The target is a KTSC domain-containing protein from Erythrobacteraceae: MLRATFSSSAISSASYNPVTGGLHIVFTSGRGYDFCGVPEAVWRGLCSAGSTGTFYNEVIRDHYQC

The starting antibody Fv, with heavy (HC) and light (LC) chains each numbered sequentially: VH: QVQLQESGPGLVKPSETLSLTCTVSGGSINSPLYFWGWIRQPPGKGLEWIGSIYYNGSTKYNPSLKSRVTISVDTSKNQFSLKMNSMTAADTAVYYCARREIIFGDGGGPGGLPGYQYWGQGTLVTVSS VL: QSALTQPPSVSGAPGQRVAISCTGSSANVGDSYSFHWYQQLPRTAPKLLIYGNNNRPSGVPDRFSGSQSGTSASLVITGLQPEDEADYFCQSYDDSLRANVFGTGTKVTVL

Folding the sequences together gives this model.
């Protein structure tokens, strides 16, 4: 289980399981959401993004529904 | 070197369905690293994003067009397609397919996601009786 | 509403500086103010010129630069060259529409 924290205005933290492709995102509101089938390259992109909120909205949101 | 080529009819009658295909060569459509898009441009006017598809079949659509647009992917043929129902004269445009990378190696600065870097040559679709 | 506003045209003499504005509405207020710019020569497909506000793809000269402030962006061309005469389009992602939005386009004329 890989974990990251962010200083983003939108996303507080995330955790990723490279075996299953499961991704959990905790937003700064405190709400958490699950995503499924996430490639490790996308996880690495989220962790290295210049804007974590932009990466979420354009790349993750609506693409990895469980 | 990746190349994209649009194919389909150049003339469509009003109320009928447009069907276009983008054939991808020099690279694979079956990859988590790219979005595959359709963009159109009426003659002498600006660009309008129609929608995009991901390798897993998930789509995003321009809300103003969503009710009459379907984008699909066929990974076995290395192609993706656009269907647009109920065509009118206002839909006369050059239609482009394009590839957008979702990750550059170092990500860039704030908001550093890439734009559409690779485009087909475009195909003119005229809607006329 | 679904288009970013650009001036219809700008012009300059060779060697001069021109700037092209790209203005979003107040409704485009997502955290992701990420603007891209495209150059389009006549009868050709658009070419990605600037991405992520201020990044140049390989092969784009450094006389092209971009910036962003709030819901607006600017493309600057310094040392204007005759080959820069083209149409220029901005593009951003609208978080509320979940859609990409292009600008209305600007024709650059080199005098």
């Amino acid at each position: 289980m890989l974990r990251a924290t962010f200083s983003s205005s939108a996303i507080s933290s995330a955790s990723y399981n490279p075996v299953t492709g499961g991704l959990h995102i905790v937003f700064t509101s405190g709400r958490g959401y699950d995503f499924c089938g996430v490639p490790e390259a996308v996880w690495r992109g989220l962790c290295s993004a210049g804007s974590t909120g932009t990466f979420y909205n354009e790349v993750i949101r609506d693409h990895y529904q469980c | 070197q990746v190349q994209l080529q649009e194919s389909g009819p150049g003339l469509v009658k009003p109320s009928e369905t447009l069907s276009l295909t983008c054939t991808v060569s020099g690279g694979s459509i079956n990859s988590p690293l790219y979005f595959w898009g359709w963009i159109r441009q009426p003659p002498g006017k600006g660009l309008e994003w129609i929608g995009s598809i991901y390798y897993n079949g998930s789509t995003k659509y321009n809300p103003s067009l969503k009710s009459r647009v379907t984008i699909s992917v066929d990974t076995s043929k290395n192609q993706f397609s656009l269907k647009m129902n109920s065509m009118t004269a206002a839909d006369t445009a050059v239609y482009y397919c394009a590839r957008r990378e979702i990750i550059f190696g170092d990500g860039g600065g704030p908001g550093g996601l890439p734009g559409y870097q690779y485009w087909g040559q475009g195909t003119l679709v005229t809607v006329s009786s | 509403q679904s288009a970013l506003t650009q001036p219809p045209s700008v012009s300059g003499a060779p060697g001069q500086r021109v700037a092209i504005s790209c203005t979003g509405s107040s409704a485009n207020v997502g955290d992701s103010y990420s603007f891209h710019w495209y150059q389009q020569l006549p009868r050709t497909a658009p070419k990605l010129l600037i991405y992520g506000n201020n990044n140049r793809p390989s092969g784009v000269p450094d006389r092209f630069s971009g910036s962003q402030s709030g819901t607006s962006a600017s493309l600057v061309i310094t040392g204007l060259q005759p080959e820069d005469e083209a149409d220029y389009f901005c593009q951003s992602y609208d978080d509320s529409l979940r859609a990409n939005v292009f600008g209305t386009g600007t024709k650059v004329t080199v005098l």

All structures and binding effects here are computed predictions, not measurements.

The first trial is HC K60Y, replacing a CDR-H2 lysine that hydrogen-bonds to the backbone of target N57 and E58 and rests against H63. True or false: the variant binds about as well as the starting design? False; it is predicted to bind far worse. No reliable bound structure emerges, but a rigid ring probably cannot reach that backbone as the slender lysine does. The starting design remains the parent sequence.

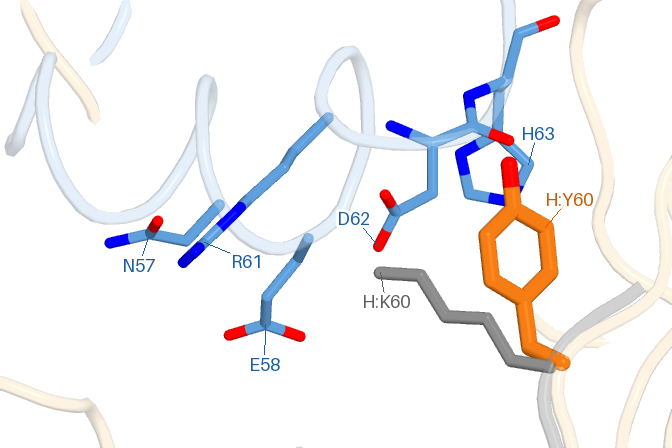
HC K60Y overlaid on the parent's pose beside target N57, E58, R61, D62 and H63, with the old side chain gray, the new one orange and target residues blue. The close-ups each come from a single predicted structure, whose polar contacts are dashed; the text goes by what most predictions agree on, which may be fewer bonds.

LC D95, in CDR-L3, leans on target N57. If the parent sequence acquires LC D95Y, which way does binding move? Downward, the prediction says. The tyrosine hydrogen-bonds to target S51 and T54 and touches G53, but HC I103 loses target G45 and HC L113 loses T54. Making room for the ring may pull CDR-H3 out of place.

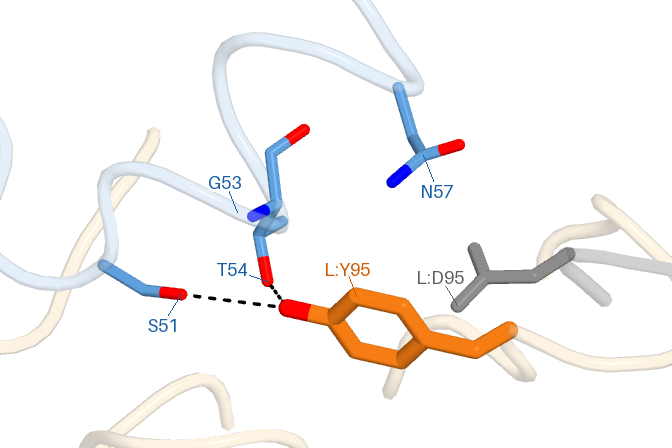
LC D95Y with target S51, G53, T54 and N57.

LC D95G removes that same side chain from beside target N57. Is this a tighter or a looser binder? Neither; predicted affinity roughly matches the parent sequence, which is retained. The glycine only grazes target R61, and HC S58 gains a hydrogen bond to target H63. The aspartate seems dispensable, suggesting that tyrosine's problem is bulk.

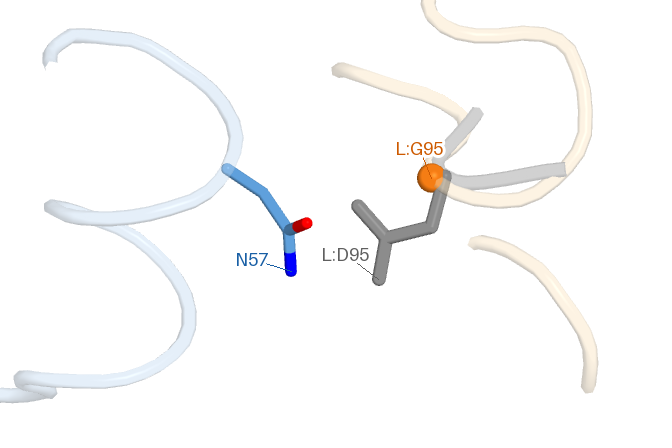
LC D95G with target N57.

HC Y116F takes the hydroxyl off a CDR-H3 tyrosine that has no lasting contact with the target. Does it count as a gain in binding? No, it is a predicted loss. The phenylalanine stays clear of the target too, and the contacts don't explain the drop.

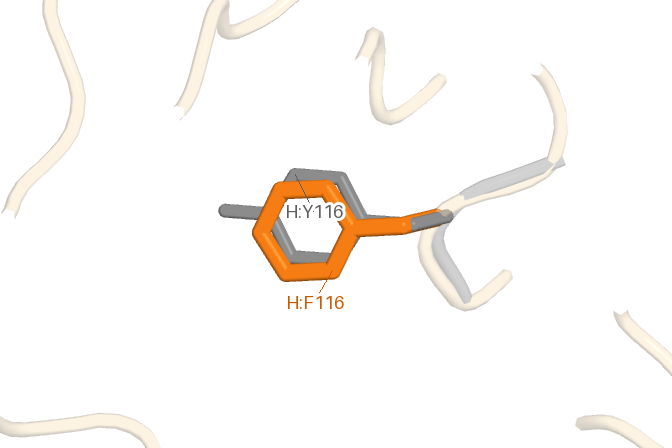
HC Y116F, with no target residue near enough to draw.

HC F35, in CDR-H1, lies against target V59 and H63. Suppose we swap in HC F35L: is that an upgrade? No, a predicted downgrade. Leucine merely brushes target E58 and V59, and HC L113 loses target T54. The smaller side chain probably cannot fill the space the ring covers.

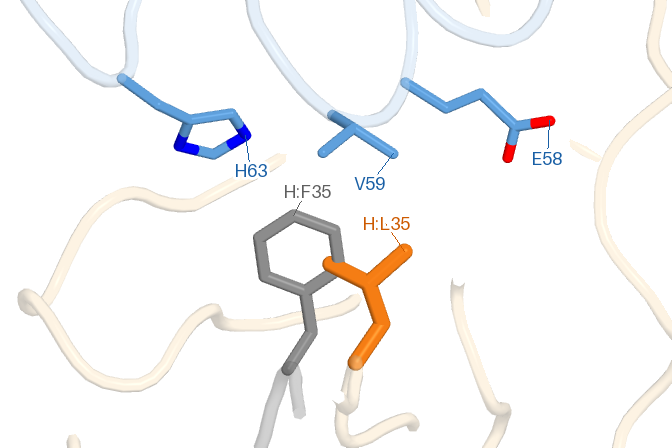
HC F35L with target E58, V59 and H63.

HC S58, in CDR-H2, sits against target H63. Were the antibody to carry HC S58Y, how would it fare? Far worse than the parent sequence, by prediction. The variant has no dependable placement on the target, so its contacts are unknown. A snug spot that suits serine likely has no room for tyrosine.

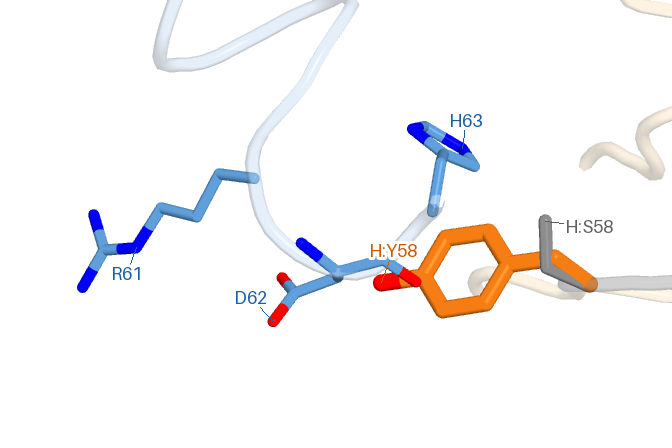
HC S58Y overlaid on the parent's pose, with target R61, D62 and H63.

HC L113K replaces a CDR-H3 leucine nestled among target T54, F55, E58 and V59. Is it true that binding stays about equal? No, it is predicted to fall sharply, and the modelled complex becomes uncertain. Even with the acidic E58 nearby, burying a charge against F55 and V59 is probably too costly.

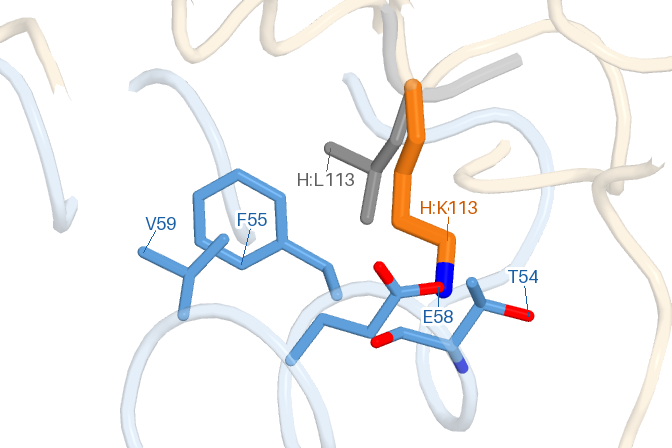
HC L113K overlaid on the parent's pose, with target T54, F55, E58 and V59.

HC P110, also in CDR-H3, just skims target G50. Where does binding go with HC P110G? Upward, by a large predicted margin. Glycine makes the same faint contact, while over in CDR-H2, HC K60 gains a salt bridge to target D62. Removing proline's backbone constraint may let the loop, and with it the antibody, settle more comfortably. This variant becomes the parent sequence.

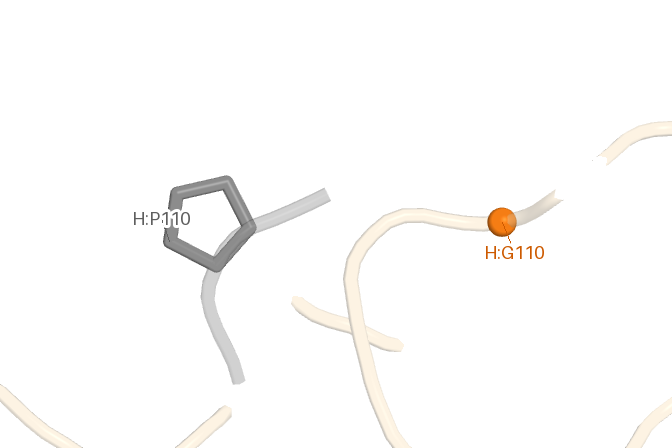
HC P110G, with the earlier antibody overlaid on the new pose and no target residue near enough to draw.

HC F104Y adds a hydroxyl to a CDR-H3 ring with no consistent hold on the target. Tighter or looser? Looser, as modelled. The tyrosine finds no partner on the target either. LC D95 gains a hydrogen bond to target N57, but target D62 loses both its salt bridge with HC K60 and its backbone hydrogen bond with HC S58. Those indirect losses may account for the decline.

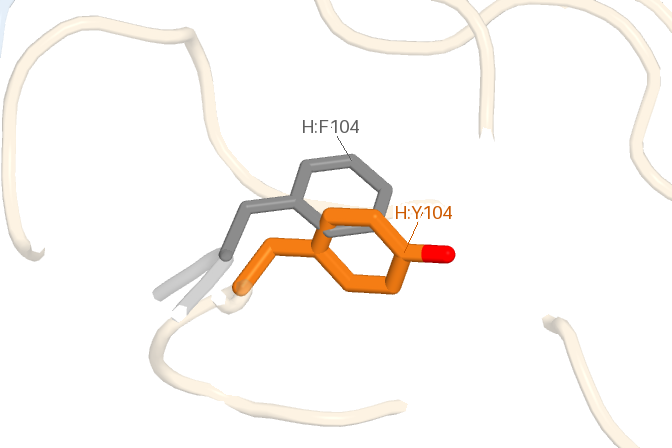
HC F104Y, with no target residue in drawing range.

Next door, HC I103 presses on G45 in a target helix. Should HC I103F be called a gain-of-binding change? Yes, it is predicted to gain binding, and it joins HC P110G in the parent sequence. The phenylalanine meets the same G45. Since glycine leaves the helix backbone exposed, a broad, flat ring may cover it better than a branched side chain.

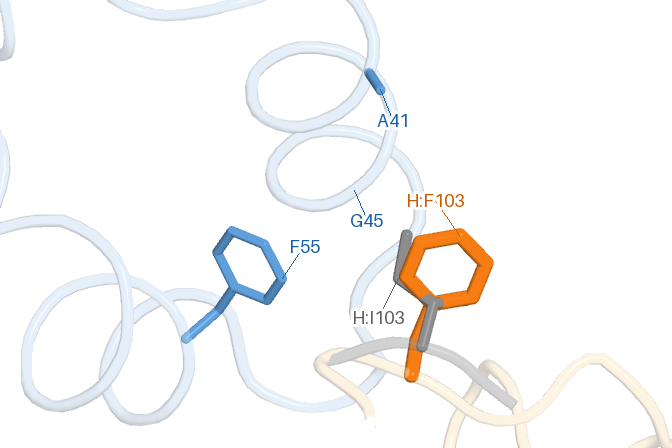
HC I103F with target A41, G45 and F55.

LC N54, in CDR-L2, makes no stable contact with the target. Would LC N54D be an upgrade? No, the prediction is more of a wash, and the change is left behind. The aspartate doesn't engage the target either, so its charge presumably matters little.

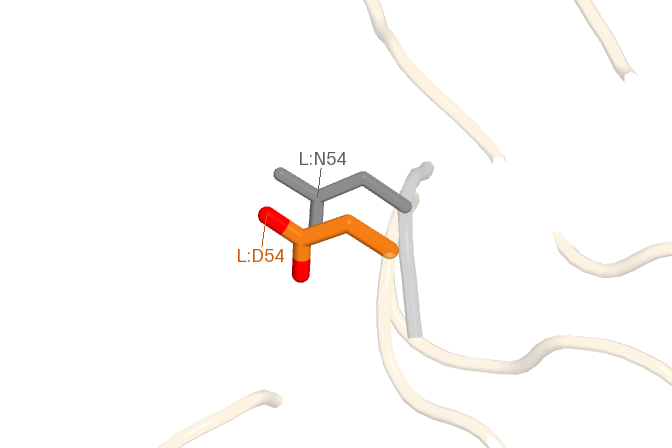
LC N54D, with no target residue close enough to show.

LC S34, in CDR-L1, lightly touches target T54. How would an antibody carrying LC S34N fare? It is expected to be on par with the parent sequence, which stays unchanged. Asparagine makes fuller contact with T54, but HC I102 loses target F55, and LC D95 trades a salt bridge with target R61 for a hydrogen bond to N57. The gains and losses plausibly cancel.

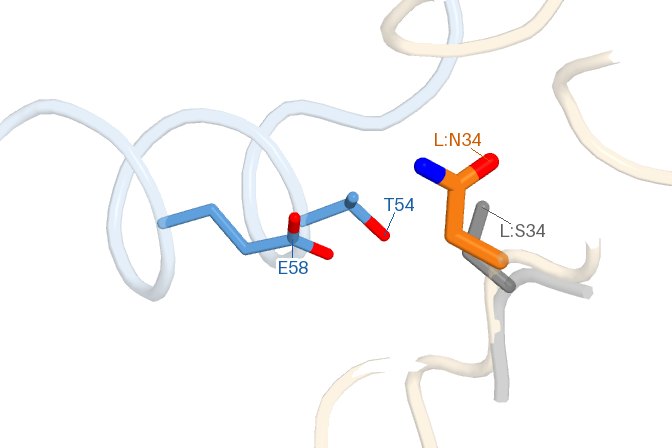
LC S34N with target T54 and E58.

HC Y54K replaces a CDR-H2 tyrosine that lies against target H63 and Y64 and hydrogen-bonds to the latter. True or false: variant and parent sequence bind about equally? False; predicted binding is far weaker, with no trustworthy bound arrangement. Lysine likely cannot replace a flat ring and its hydroxyl against these aromatic neighbors.

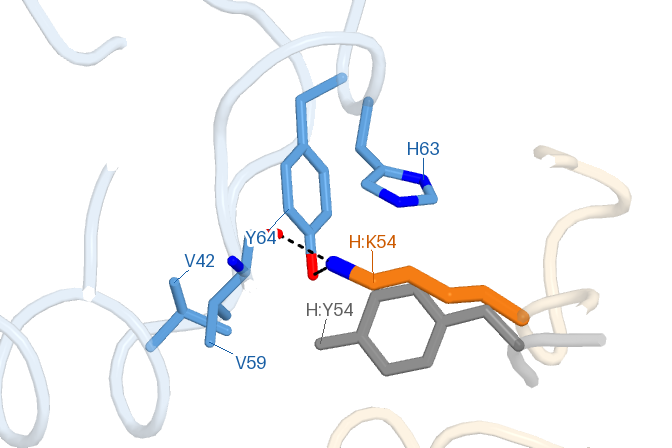
HC Y54K with target V42, V59, H63 and Y64.

HC R100, in CDR-H3, forms a salt bridge with target E58. In which direction would HC R100T send binding? Steeply downward, according to the prediction. Threonine has no steady contact with the target. New hydrogen bonds appear from HC K60 to target N57 and from HC L113 to target E58, but HC S58 and K60 lose their polar links to target D62, and HC L113 slips off T54. The long, charged arginine appears to anchor the wider interface.

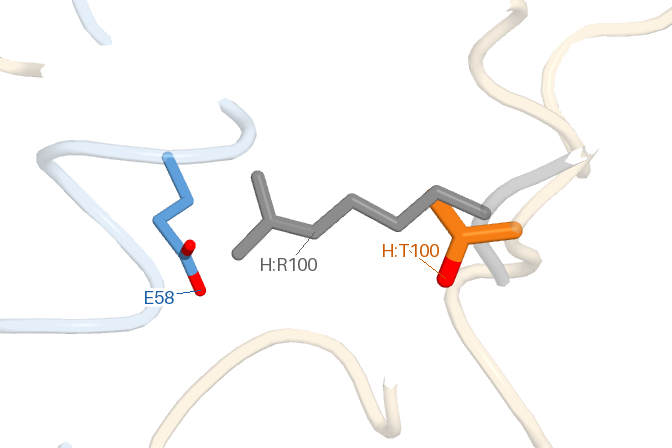
HC R100T with target E58.

HC G110T revisits the CDR-H3 position where glycine now grazes target G50. Is the variant tighter or looser than the parent sequence? Neither; computed affinity is about the same, and glycine stays. Threonine makes no lasting target contact, and HC L113 loses target T54. The earlier gain here therefore probably comes from removing proline more than from anything special about glycine.

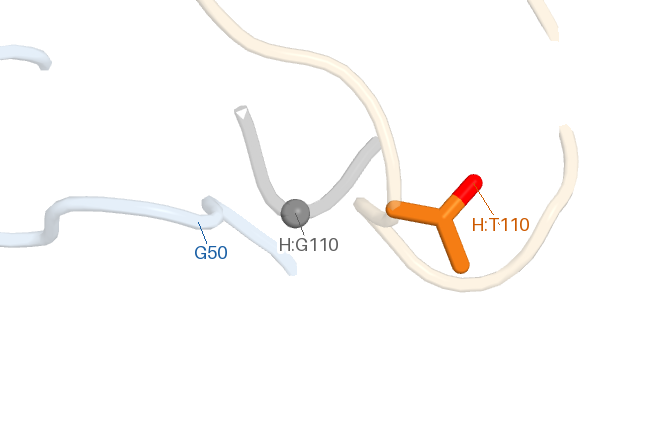
HC G110T with target G50.

The best design carries HC P110G and HC I103F and is predicted to bind far better than the start: VH: QVQLQESGPGLVKPSETLSLTCTVSGGSINSPLYFWGWIRQPPGKGLEWIGSIYYNGSTKYNPSLKSRVTISVDTSKNQFSLKMNSMTAADTAVYYCARREIFFGDGGGGGGLPGYQYWGQGTLVTVSS VL: QSALTQPPSVSGAPGQRVAISCTGSSANVGDSYSFHWYQQLPRTAPKLLIYGNNNRPSGVPDRFSGSQSGTSASLVITGLQPEDEADYFCQSYDDSLRANVFGTGTKVTVL

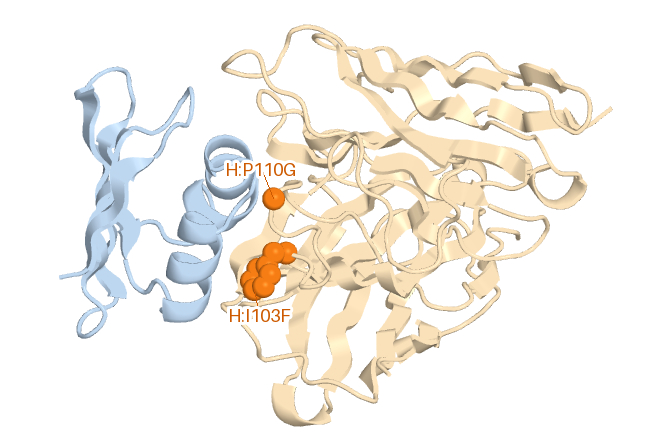
The final complex, with the target pale blue, the antibody pale orange and the side chains that differ from the start as orange spheres.

So what does this target want? The predictions favor a binder that grips the target from T54 to Y64. That means arginine at HC 100 to pair with target E58, a nonpolar leucine at HC 113 against F55 and V59, and aromatic rings at HC 35 and HC 54 over V59, H63 and Y64. Beside target D62 and H63, they favor a small serine at HC 58 and a flexible, positive lysine at HC 60. In CDR-H3, they also prefer phenylalanine at HC 103 over target G45, and glycine or threonine in place of proline at HC 110.

The predictions argue against tyrosine at HC 58, HC 60 or LC 95, lysine at HC 54 or HC 113, and shrinking HC F35 or HC R100. Even adding a hydroxyl at HC 104 or removing one at HC 116 is disfavored, so CDR-H3 residues without target contacts still deserve care. The modest changes tried at LC 34 and LC 54, like glycine at LC 95, are expected to make little difference.